A helical minibinder against a deazaflavin-dependent oxidoreductase

The starting design was a 67-residue minibinder that lay against its target with its first and third helices. The target was a deazaflavin-dependent oxidoreductase of the nitroreductase family, from Chloroflexota. All the structures and outcomes described here are predictions from a structural model, and none has been verified by measurement.

Target sequence: MSSKTIYHRMKSFNARMAANYRRGIGPTRFVLLLTTIGRKSSLPRVTPLQFEKVDGAYYIGSARGQDADWFKNILANPNVQVNIHDREFNAIAEPITDPSRIADFIDLRLHRHPIMVRLIMHLFDHLPLRFTRIDLEQLSKGKALVILHPHKTS

Starting binder sequence: DDSELSIAREALEQVIEILAARGGENPPRRERIRRFLRSFFRRAARNRPAMRDFLYEMFIFIQELLQ

Backbone model:
């Protein structure tokens, strides 16, 4: 199966997952739905993304860095909507491209998902099994982080 | 319930296809990898509900690489 075919199947699956997520069906424990405004279309775009909750904010990563469409939409309009668990709220998206801060986020992911994140990064990011902080910062140069700050924090 | 299981099953199939593709452009080898992964994940999911969550999580992390 070609990379382009996998990409199209992924987009179709994401649309179905988002529709089911709003019905309360899906992996709500570790995925949120991010609604951005399409920078060209001005239409809402929904992307399911893995998240980490840190001190009342939600951290999401872009493995494609600044090339991800949802990240580009945030740069154009940082006002987003978030669906997580049974909650729906507006948030301000803070994009971060500083490799040191992105490496801190990857470190957090490695702590919270020690098997999964290590496996995925070894297989797809070429992270050495015995990596250093410098390795993480180097890999982070091609990635991005977004911190979602909820409006009217409860 | 049945909808959540259907979504998890679909995510599993996509993970299997992505992992099998790393076996190169050899159709018989890809099919052997698919059969191995399906058997492994089916056994794991049958005996461990948390393994279904693990596979779903794997799919989401892999999707981040493609989004």
């Amino acid at each position: 199966m070609s990379s382009k075919t996998i990409y199209h199947r992924m987009k179709s699956f994401n649309a179905r997952m988002a529709a089911n997520y709003r019905r309360g069906i899906g992996p709500t424990r570790f995925v949120l739905l991010l609604t951005t405004i399409g920078r060209k279309s001005s239409l809402p775009r929904v992307t399911p993304l893995q998240f980490e909750k840190v001190d009342g904010a939600y951290y999401i990563g872009s493995a494609r860095g600044q090339d991800a469409d949802w990240f580009k939409n945030i740069l154009a309009n940082p006002n987003v909507q978030v669906n997580i668990h049974d909650r729906e709220f507006n948030a301000i998206a803070e994009p971060i491209t500083d490799p040191s801060r992105i490496a801190d986020f990857i470190d957090l992911r490695l702590h919270r998902h020690p098997i999964m994140v290590r496996l995925i990064m070894h297989l797809f990011d070429h992270l050495p099994l015995r990596f250093t902080r410098i390795d993480l910062e180097q890999l982070s140069k091609g990635k991005a982080l977004v911190i979602l700050h909820p409006h009217k924090t409860s | 319930d049945d909808s959540e299981l259907s979504i998890a099953r679909e995510a599993l199939e996509q993970v299997i296809e992505i992992l099998a593709a790393r076996g190169g452009e050899n159709p018989p080898r890809r099919e052997r990898i698919r059969r191995f992964l399906r058997s492994f994940f089916r056994r794991a999911a049958r005996n461990r509900p948390a393994m279904r969550d693990f596979l779903y999580e794997m799919f989401i992390f892999i999707q981040e690489l493609l989004q």

The binder's first helix ran along the target's N-terminal helix, around Phe13 and Arg16. Its third helix made most of the remaining contacts, with the target's Met10 and Asn14 on one side and a largely nonpolar stretch, from Met116 to Phe124, on the other. Each candidate was compared with the best design up to that point, called the parent.

The first candidate, with valine in place of Tyr56 and isoleucine in place of Phe59, was predicted to engage the target less strongly than the parent did. Tyr56 had rested on the target's Pro27 and Phe30, and Phe59 on its Phe13. The model could not place the variant with confidence, so there were no new contacts to inspect. Both substitutions traded a broad ring for a smaller, beta-branched side chain, which probably covered less surface, but their effects could not be separated.

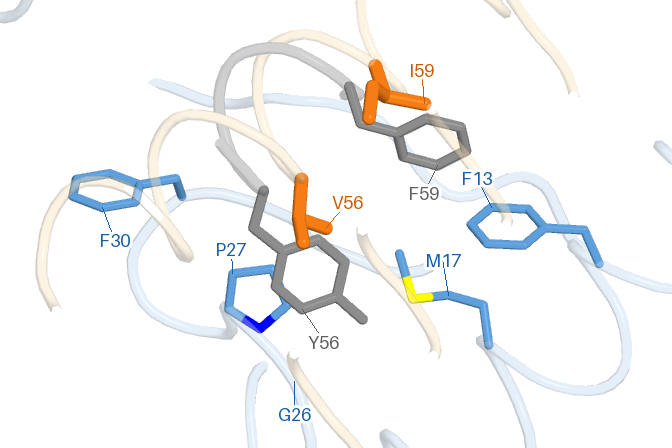
Valine in place of Tyr56 and isoleucine in place of Phe59, near target Phe13, Pro27 and Phe30, with old side chains gray, new ones orange and target residues blue. Throughout, dashed lines are the polar contacts of just the one model drawn; only those that persist from model to model count as bonds in the text.

Threonine in place of Phe61 seemed, in the model, to hurt binding. The phenylalanine had occupied a pocket formed by the target's Gln50, Arg109, His113, Met116, Val117 and Ile120. No reliable pose emerged with threonine, which is short and partly polar and would presumably have left much of that pocket empty.

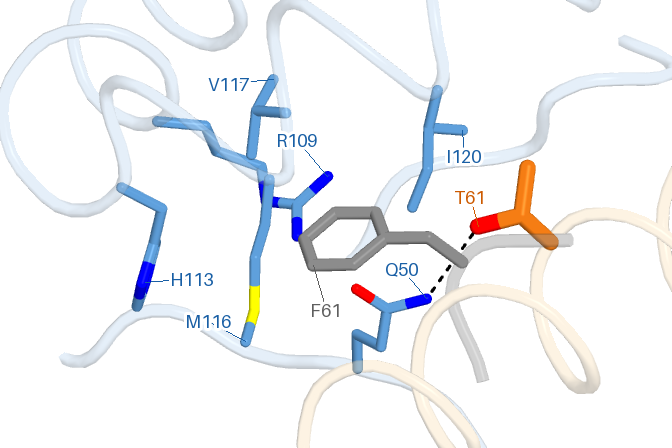
Threonine in place of Phe61, with target Gln50, Arg109, His113, Met116, Val117 and Ile120.

Glutamine in place of Leu66 reduced predicted engagement relative to the parent. Leu66, at the end of the third helix, had lain against the target's Met10, and the variant's position on the target was uncertain. An amide is a poorer partner for methionine than a hydrocarbon is, so the loss of a small hydrophobic contact was a reasonable explanation.

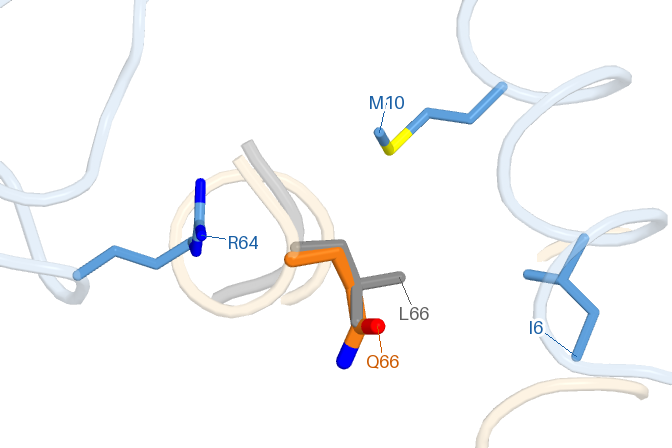
Glutamine in place of Leu66, with target Ile6, Met10 and Arg64.

With leucine in place of Ile60, the binder appeared in the prediction to hold the target less tightly. Ile60 had fitted among the target's Met17, Phe30, Val31 and Gln50, and the leucine variant did not settle into a dependable pose. The two residues have the same size and similar hydrophobicity but branch at different carbons, which suggested that this site was sensitive to shape.

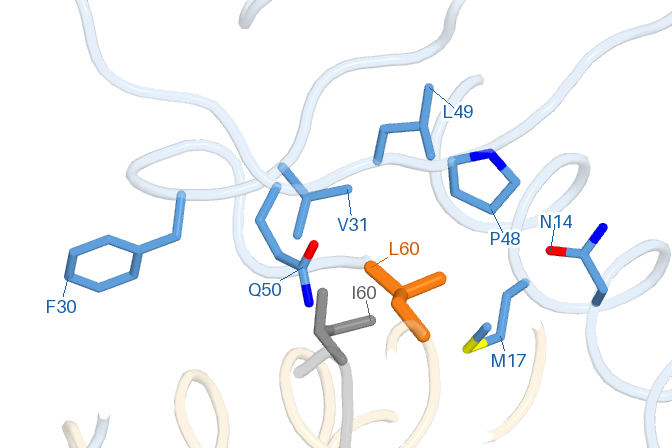
Leucine in place of Ile60, with target Met17, Phe30, Val31 and Gln50.

Against the parent, alanine in place of Gln63 likely lost on predicted binding. The glutamine had both leaned on the target's Met10 and hydrogen-bonded to its Asn14. The variant could not be positioned reliably, but a methyl group cannot form that bond and would probably have given up much of the packing too.

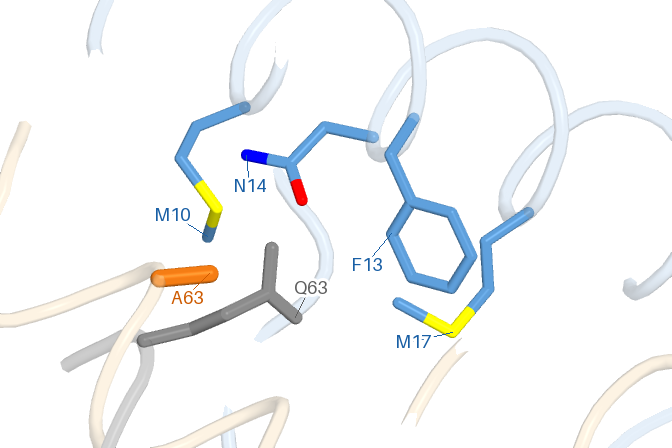
Alanine in place of Gln63, with target Met10, Phe13, Asn14 and Met17.

With arginine in place of Glu57 and tyrosine in place of Met58, the binder plausibly bound worse, according to the model. Glu57 had touched the target's Phe30 and Met116 and hydrogen-bonded to His113, while Met58 also lay on Met116. The candidate reversed a charge and put a rigid ring next to it. Without a trustworthy pose, there was no telling which mattered.

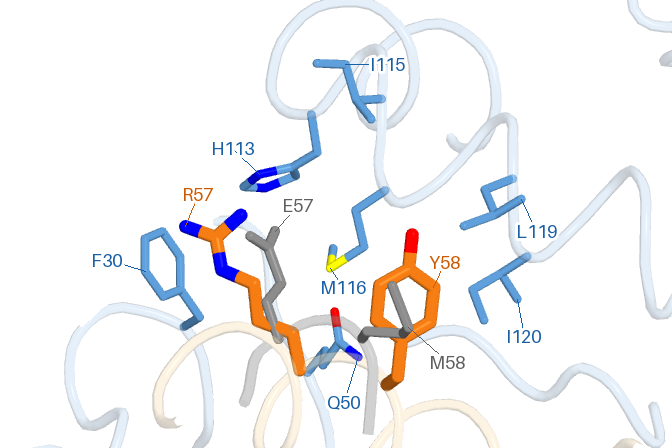
Arginine in place of Glu57 and tyrosine in place of Met58, with target Phe30, His113, Met116 and Ile120.

A candidate with arginine in place of Glu10 and phenylalanine in place of Glu64 was computed to engage less strongly than the parent. Glu10 had contacted the target's Phe13 and formed a salt bridge with Arg16. Glu64 had sat by the target's Gly61 and Ala63, hydrogen-bonding to the Ala63 backbone and pairing with Arg109. The resulting pose was uncertain. Neither replacement could pair with a target arginine, and either loss may have contributed.

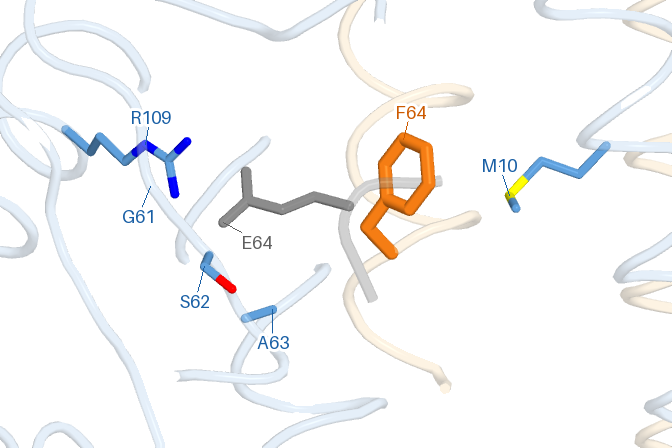
Phenylalanine in place of Glu64, with the variant laid onto the parent's pose beside target Gly61, Ser62, Ala63 and Arg109.

Leucine in place of Phe61, together with aspartate in place of Gln67, seemed to weaken modelled binding. The binder's terminal Gln67 had hydrogen-bonded to the backbone of the target's Pro48 and, through its own backbone, to Arg64. No convincing placement was found. Leucine kept position 61 nonpolar but may have underfilled the pocket, although the shorter, charged residue at the terminus could also have been responsible.

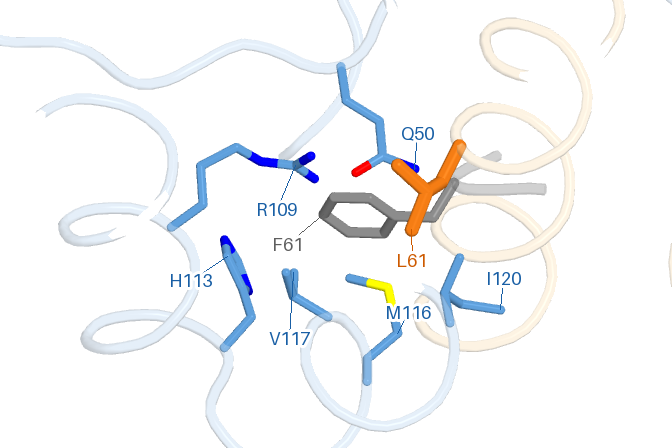
Leucine in place of Phe61, with target Gln50, Arg109, His113, Met116, Val117 and Ile120.

Leucine in place of Ile7 greatly improved predicted engagement, and this candidate became the parent. Isoleucine had touched only the target's Phe13, whereas leucine reached Arg16 and Ile25 as well. Along the same helix, the binder's Asp1 gained a salt bridge to target Arg23, Ser6 a hydrogen bond to Arg16, and Gln14 one to the Arg9 backbone, while the salt bridge from Glu10 to Arg16 was lost. Leucine branches farther from the backbone and suits a helix better than isoleucine, and both properties may have helped seat the first helix.

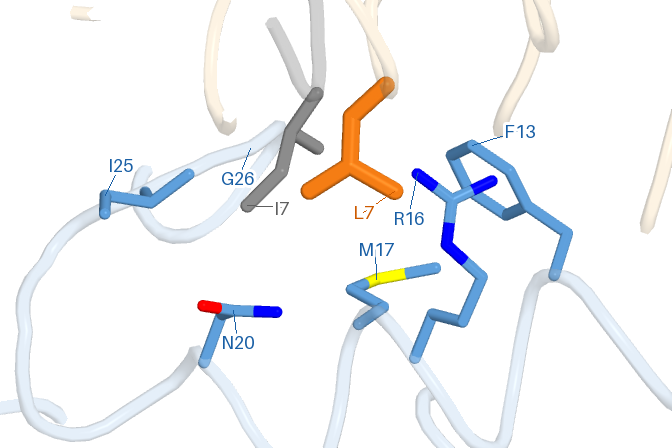
Leucine in place of Ile7, with target Phe13, Arg16, Asn20 and Ile25.

With aspartate in place of Glu4, the binder was expected to hold the target less tightly than its Leu7 parent. Glu4 had lain against the target's Ile25 and hydrogen-bonded to the backbone of Gly26. Aspartate kept the hydrogen bond but lost the packing, so the extra methylene of glutamate apparently did useful work.

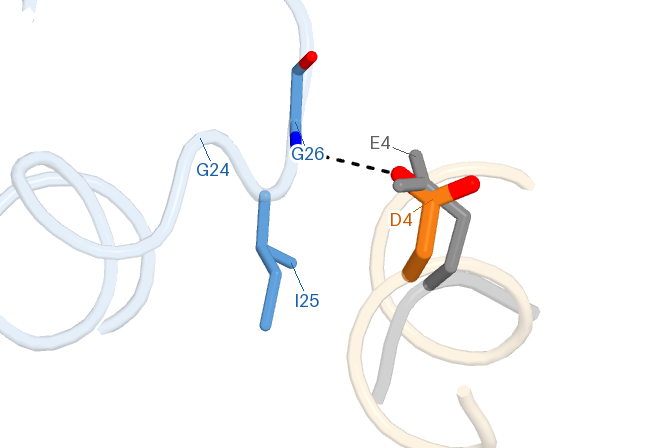
Aspartate in place of Glu4, with target Gly24, Ile25 and Gly26.

Against the parent, leucine in place of Gln63 likely lost by a wide margin on computed binding. Leucine still touched the target's Met10 but could not hydrogen-bond to Asn14. The binder's Asp1, Glu4 and Ser6 also lost polar contacts, although Glu10 regained its salt bridge and Gln67 met target Thr47. Taken with the alanine result, this suggested that position 63 needed its amide and that packing alone was not enough.

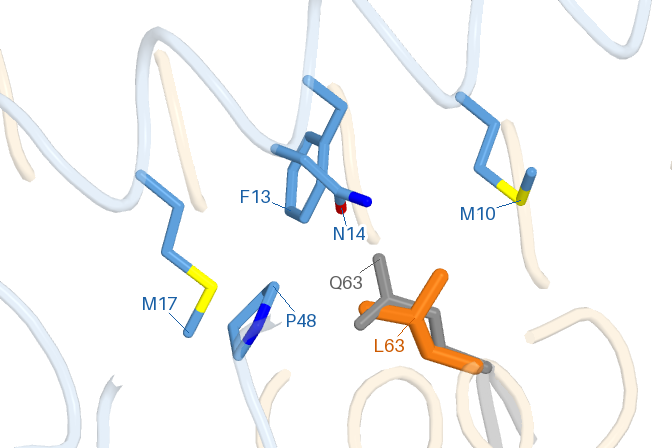
Leucine in place of Gln63, with target Met10, Phe13, Asn14 and Pro48.

With aspartate in place of Glu17 and glutamate in place of Phe61, the binder plausibly bound far worse in the model. Glu17 had touched the target's Met1, and Phe61 had filled the pocket by Met116, Val117 and Ile120. The variant had no dependable pose. Burying a carboxylate among those nonpolar residues should be costly, even with Arg109 nearby, but this pair did not isolate that cost.

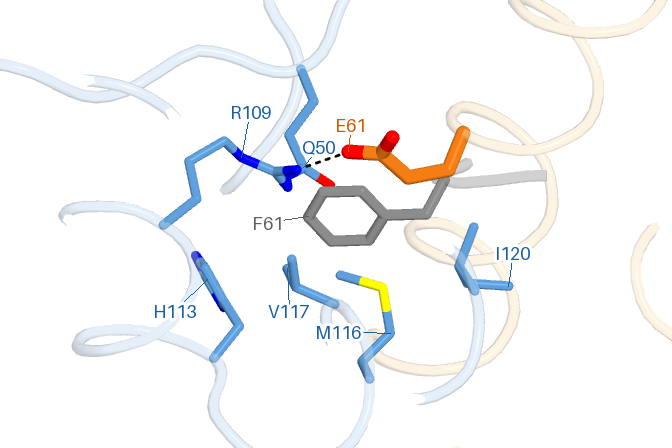
Glutamate in place of Phe61, with target Arg109, His113, Met116, Val117 and Ile120.

The variant with only aspartate in place of Glu17 was predicted to engage far less strongly than the parent. Aspartate kept the contact with the target's Met1 and added a salt bridge to Arg9, so the local contacts did not explain the result. Farther along, the binder's Ser6 and Leu7 lost touch with target Arg16 and Asp1 with Arg23, while Glu10 paired with Arg16 and Gln14 lay on Phe13. The helix may have shifted. The large loss in the preceding candidate therefore could not be assigned to position 61 alone.

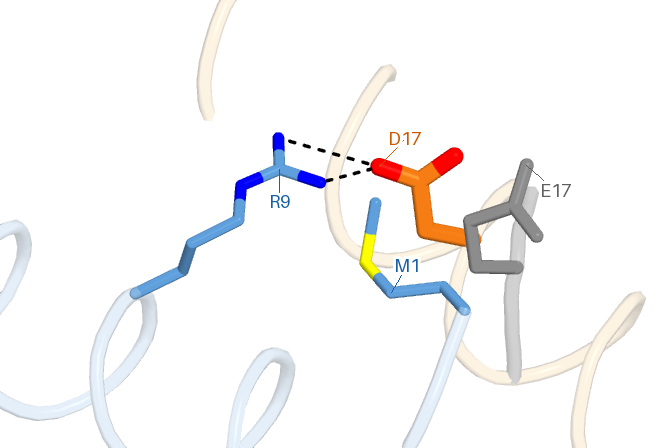
Aspartate in place of Glu17, with target Met1 and Arg9.

Arginine in place of Glu57, paired with tyrosine in place of Phe59, seemed to hurt predicted binding. Arginine kept the glutamate's contacts with the target's Phe30, Met116 and His113. Tyrosine stayed on Phe13, reached Met10, and hydrogen-bonded to both Asn14 and the Met10 backbone. These local gains did not account for the decline. The binder's Asp1, Ser3 and Ser6 lost contacts, so the cost may have lain in the first helix.

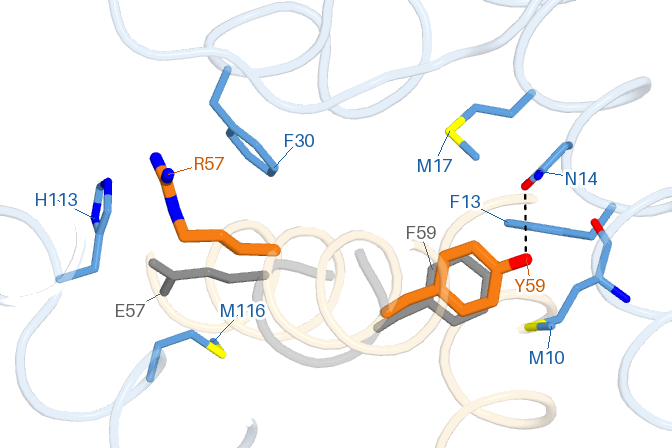
Arginine in place of Glu57 and tyrosine in place of Phe59, with target Met10, Phe13, Asn14, Phe30, His113 and Met116.

Tyrosine in place of Phe59, combined with tyrosine in place of Leu65, improved modelled engagement, and both substitutions were carried into the new parent. Tyr59 kept the ring contact with the target's Phe13 and added a hydrogen bond to Asn14. Where Leu65 had touched only the target's Phe124, Tyr65 also reached Ala63, Ile120 and Asp125, hydrogen-bonding to the last. The binder's Asp1 lost its salt bridge and Gln67 its hydrogen bonds to target Asn14 and Pro48. Tyrosine plausibly suited these nonpolar patches with polar rims, but neither substitution was tested alone.

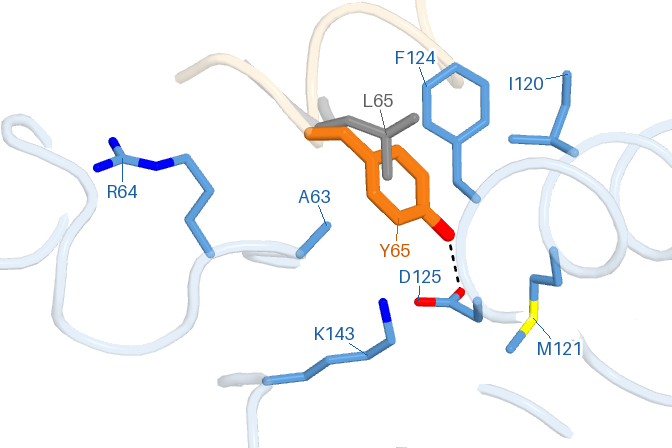
Tyrosine in place of Leu65, with target Ala63, Ile120, Phe124 and Asp125.

With leucine in place of Ile18 and proline in place of Glu64, the binder appeared in the prediction to bind far less tightly. Ile18 had rested on the target's Phe124, whereas leucine only grazed Ile6. Proline still touched the target's Ser62 and left backbone hydrogen bonds to Ala63 and Arg64, but the salt bridge to Arg109 was gone. The binder's Asp53, Tyr56 and Glu57 lost contacts as well. Proline may have distorted the third helix, though the lost packing at position 18 could also have mattered.

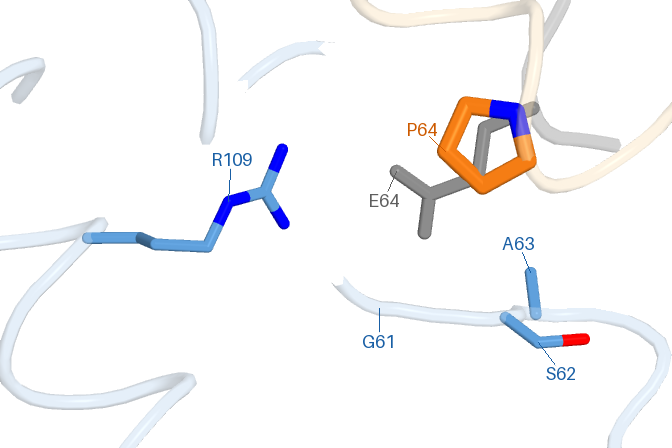
Proline in place of Glu64, with target Gly61, Ser62, Ala63 and Arg109.

Against the parent, isoleucine in place of Ser3 with arginine in place of Glu57 likely tied on predicted binding, and neither was kept. Isoleucine settled against the target's Asn20 and Ile25, which serine had only brushed. Arginine retained the glutamate's partners and added a hydrogen bond to target Gln50 and a salt bridge to Glu52. Meanwhile, the binder's Glu4 lost its bond to target Gly26, Leu19 left Phe124, and Tyr56 left Phe30. The gains and losses may simply have cancelled.

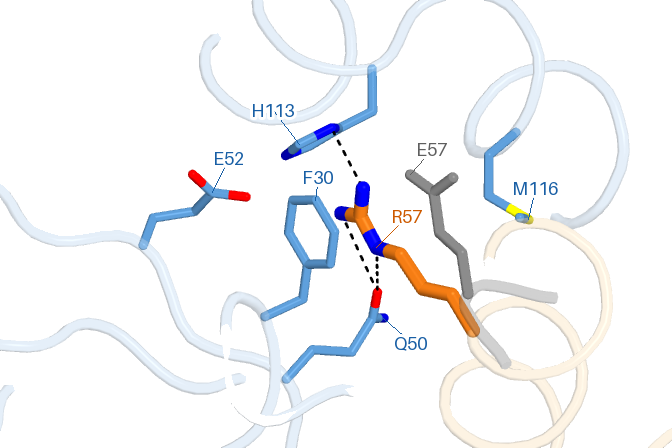
Arginine in place of Glu57, with target Phe30, Gln50, Glu52, His113 and Met116.

The best design overall carried leucine in place of Ile7 and tyrosines in place of Phe59 and Leu65. Its interface was modelled with confidence, and it was predicted to bind far better than the starting design.

Final binder sequence: DDSELSLAREALEQVIEILAARGGENPPRRERIRRFLRSFFRRAARNRPAMRDFLYEMYIFIQEYLQ

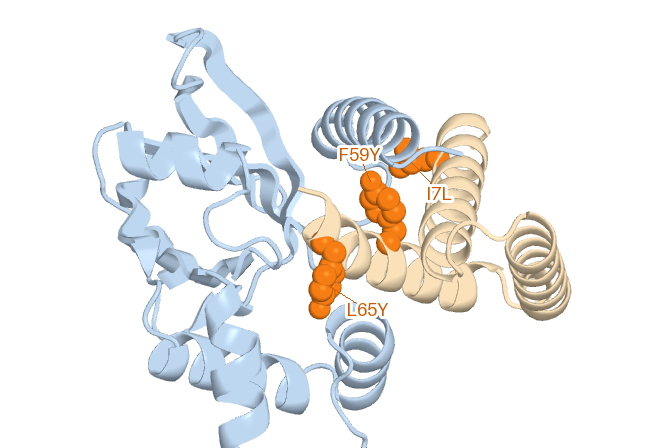
The whole final complex, with the target pale blue, the binder pale orange and the side chains that differ from the start shown as orange spheres.

For this target, the predictions favored a third helix with closely fitted nonpolar side chains: phenylalanine at binder position 61 in the pocket by target Met116, Val117 and Ile120, isoleucine at 60 against Phe30 and Val31, and leucine at 66 on Met10. They favored glutamine at 63, able to hydrogen-bond to target Asn14, and tyrosines at 59 and 65 as a pair, each offering a ring and a hydroxyl. Tyr56, Ile18 and the Glu64 that paired with target Arg109 also seemed worth keeping, though they were only changed alongside other residues. On the first helix, the predictions favored leucine at 7 against target Phe13 and Ile25, and full-length glutamates at 4 and 17. They argued against shortening those acids, shrinking or charging position 61, making 63 nonpolar or 66 polar, and probably against proline at 64. An added salt bridge or hydrogen bond was not enough to improve predicted binding, and was best judged alongside what the rest of the interface gave up.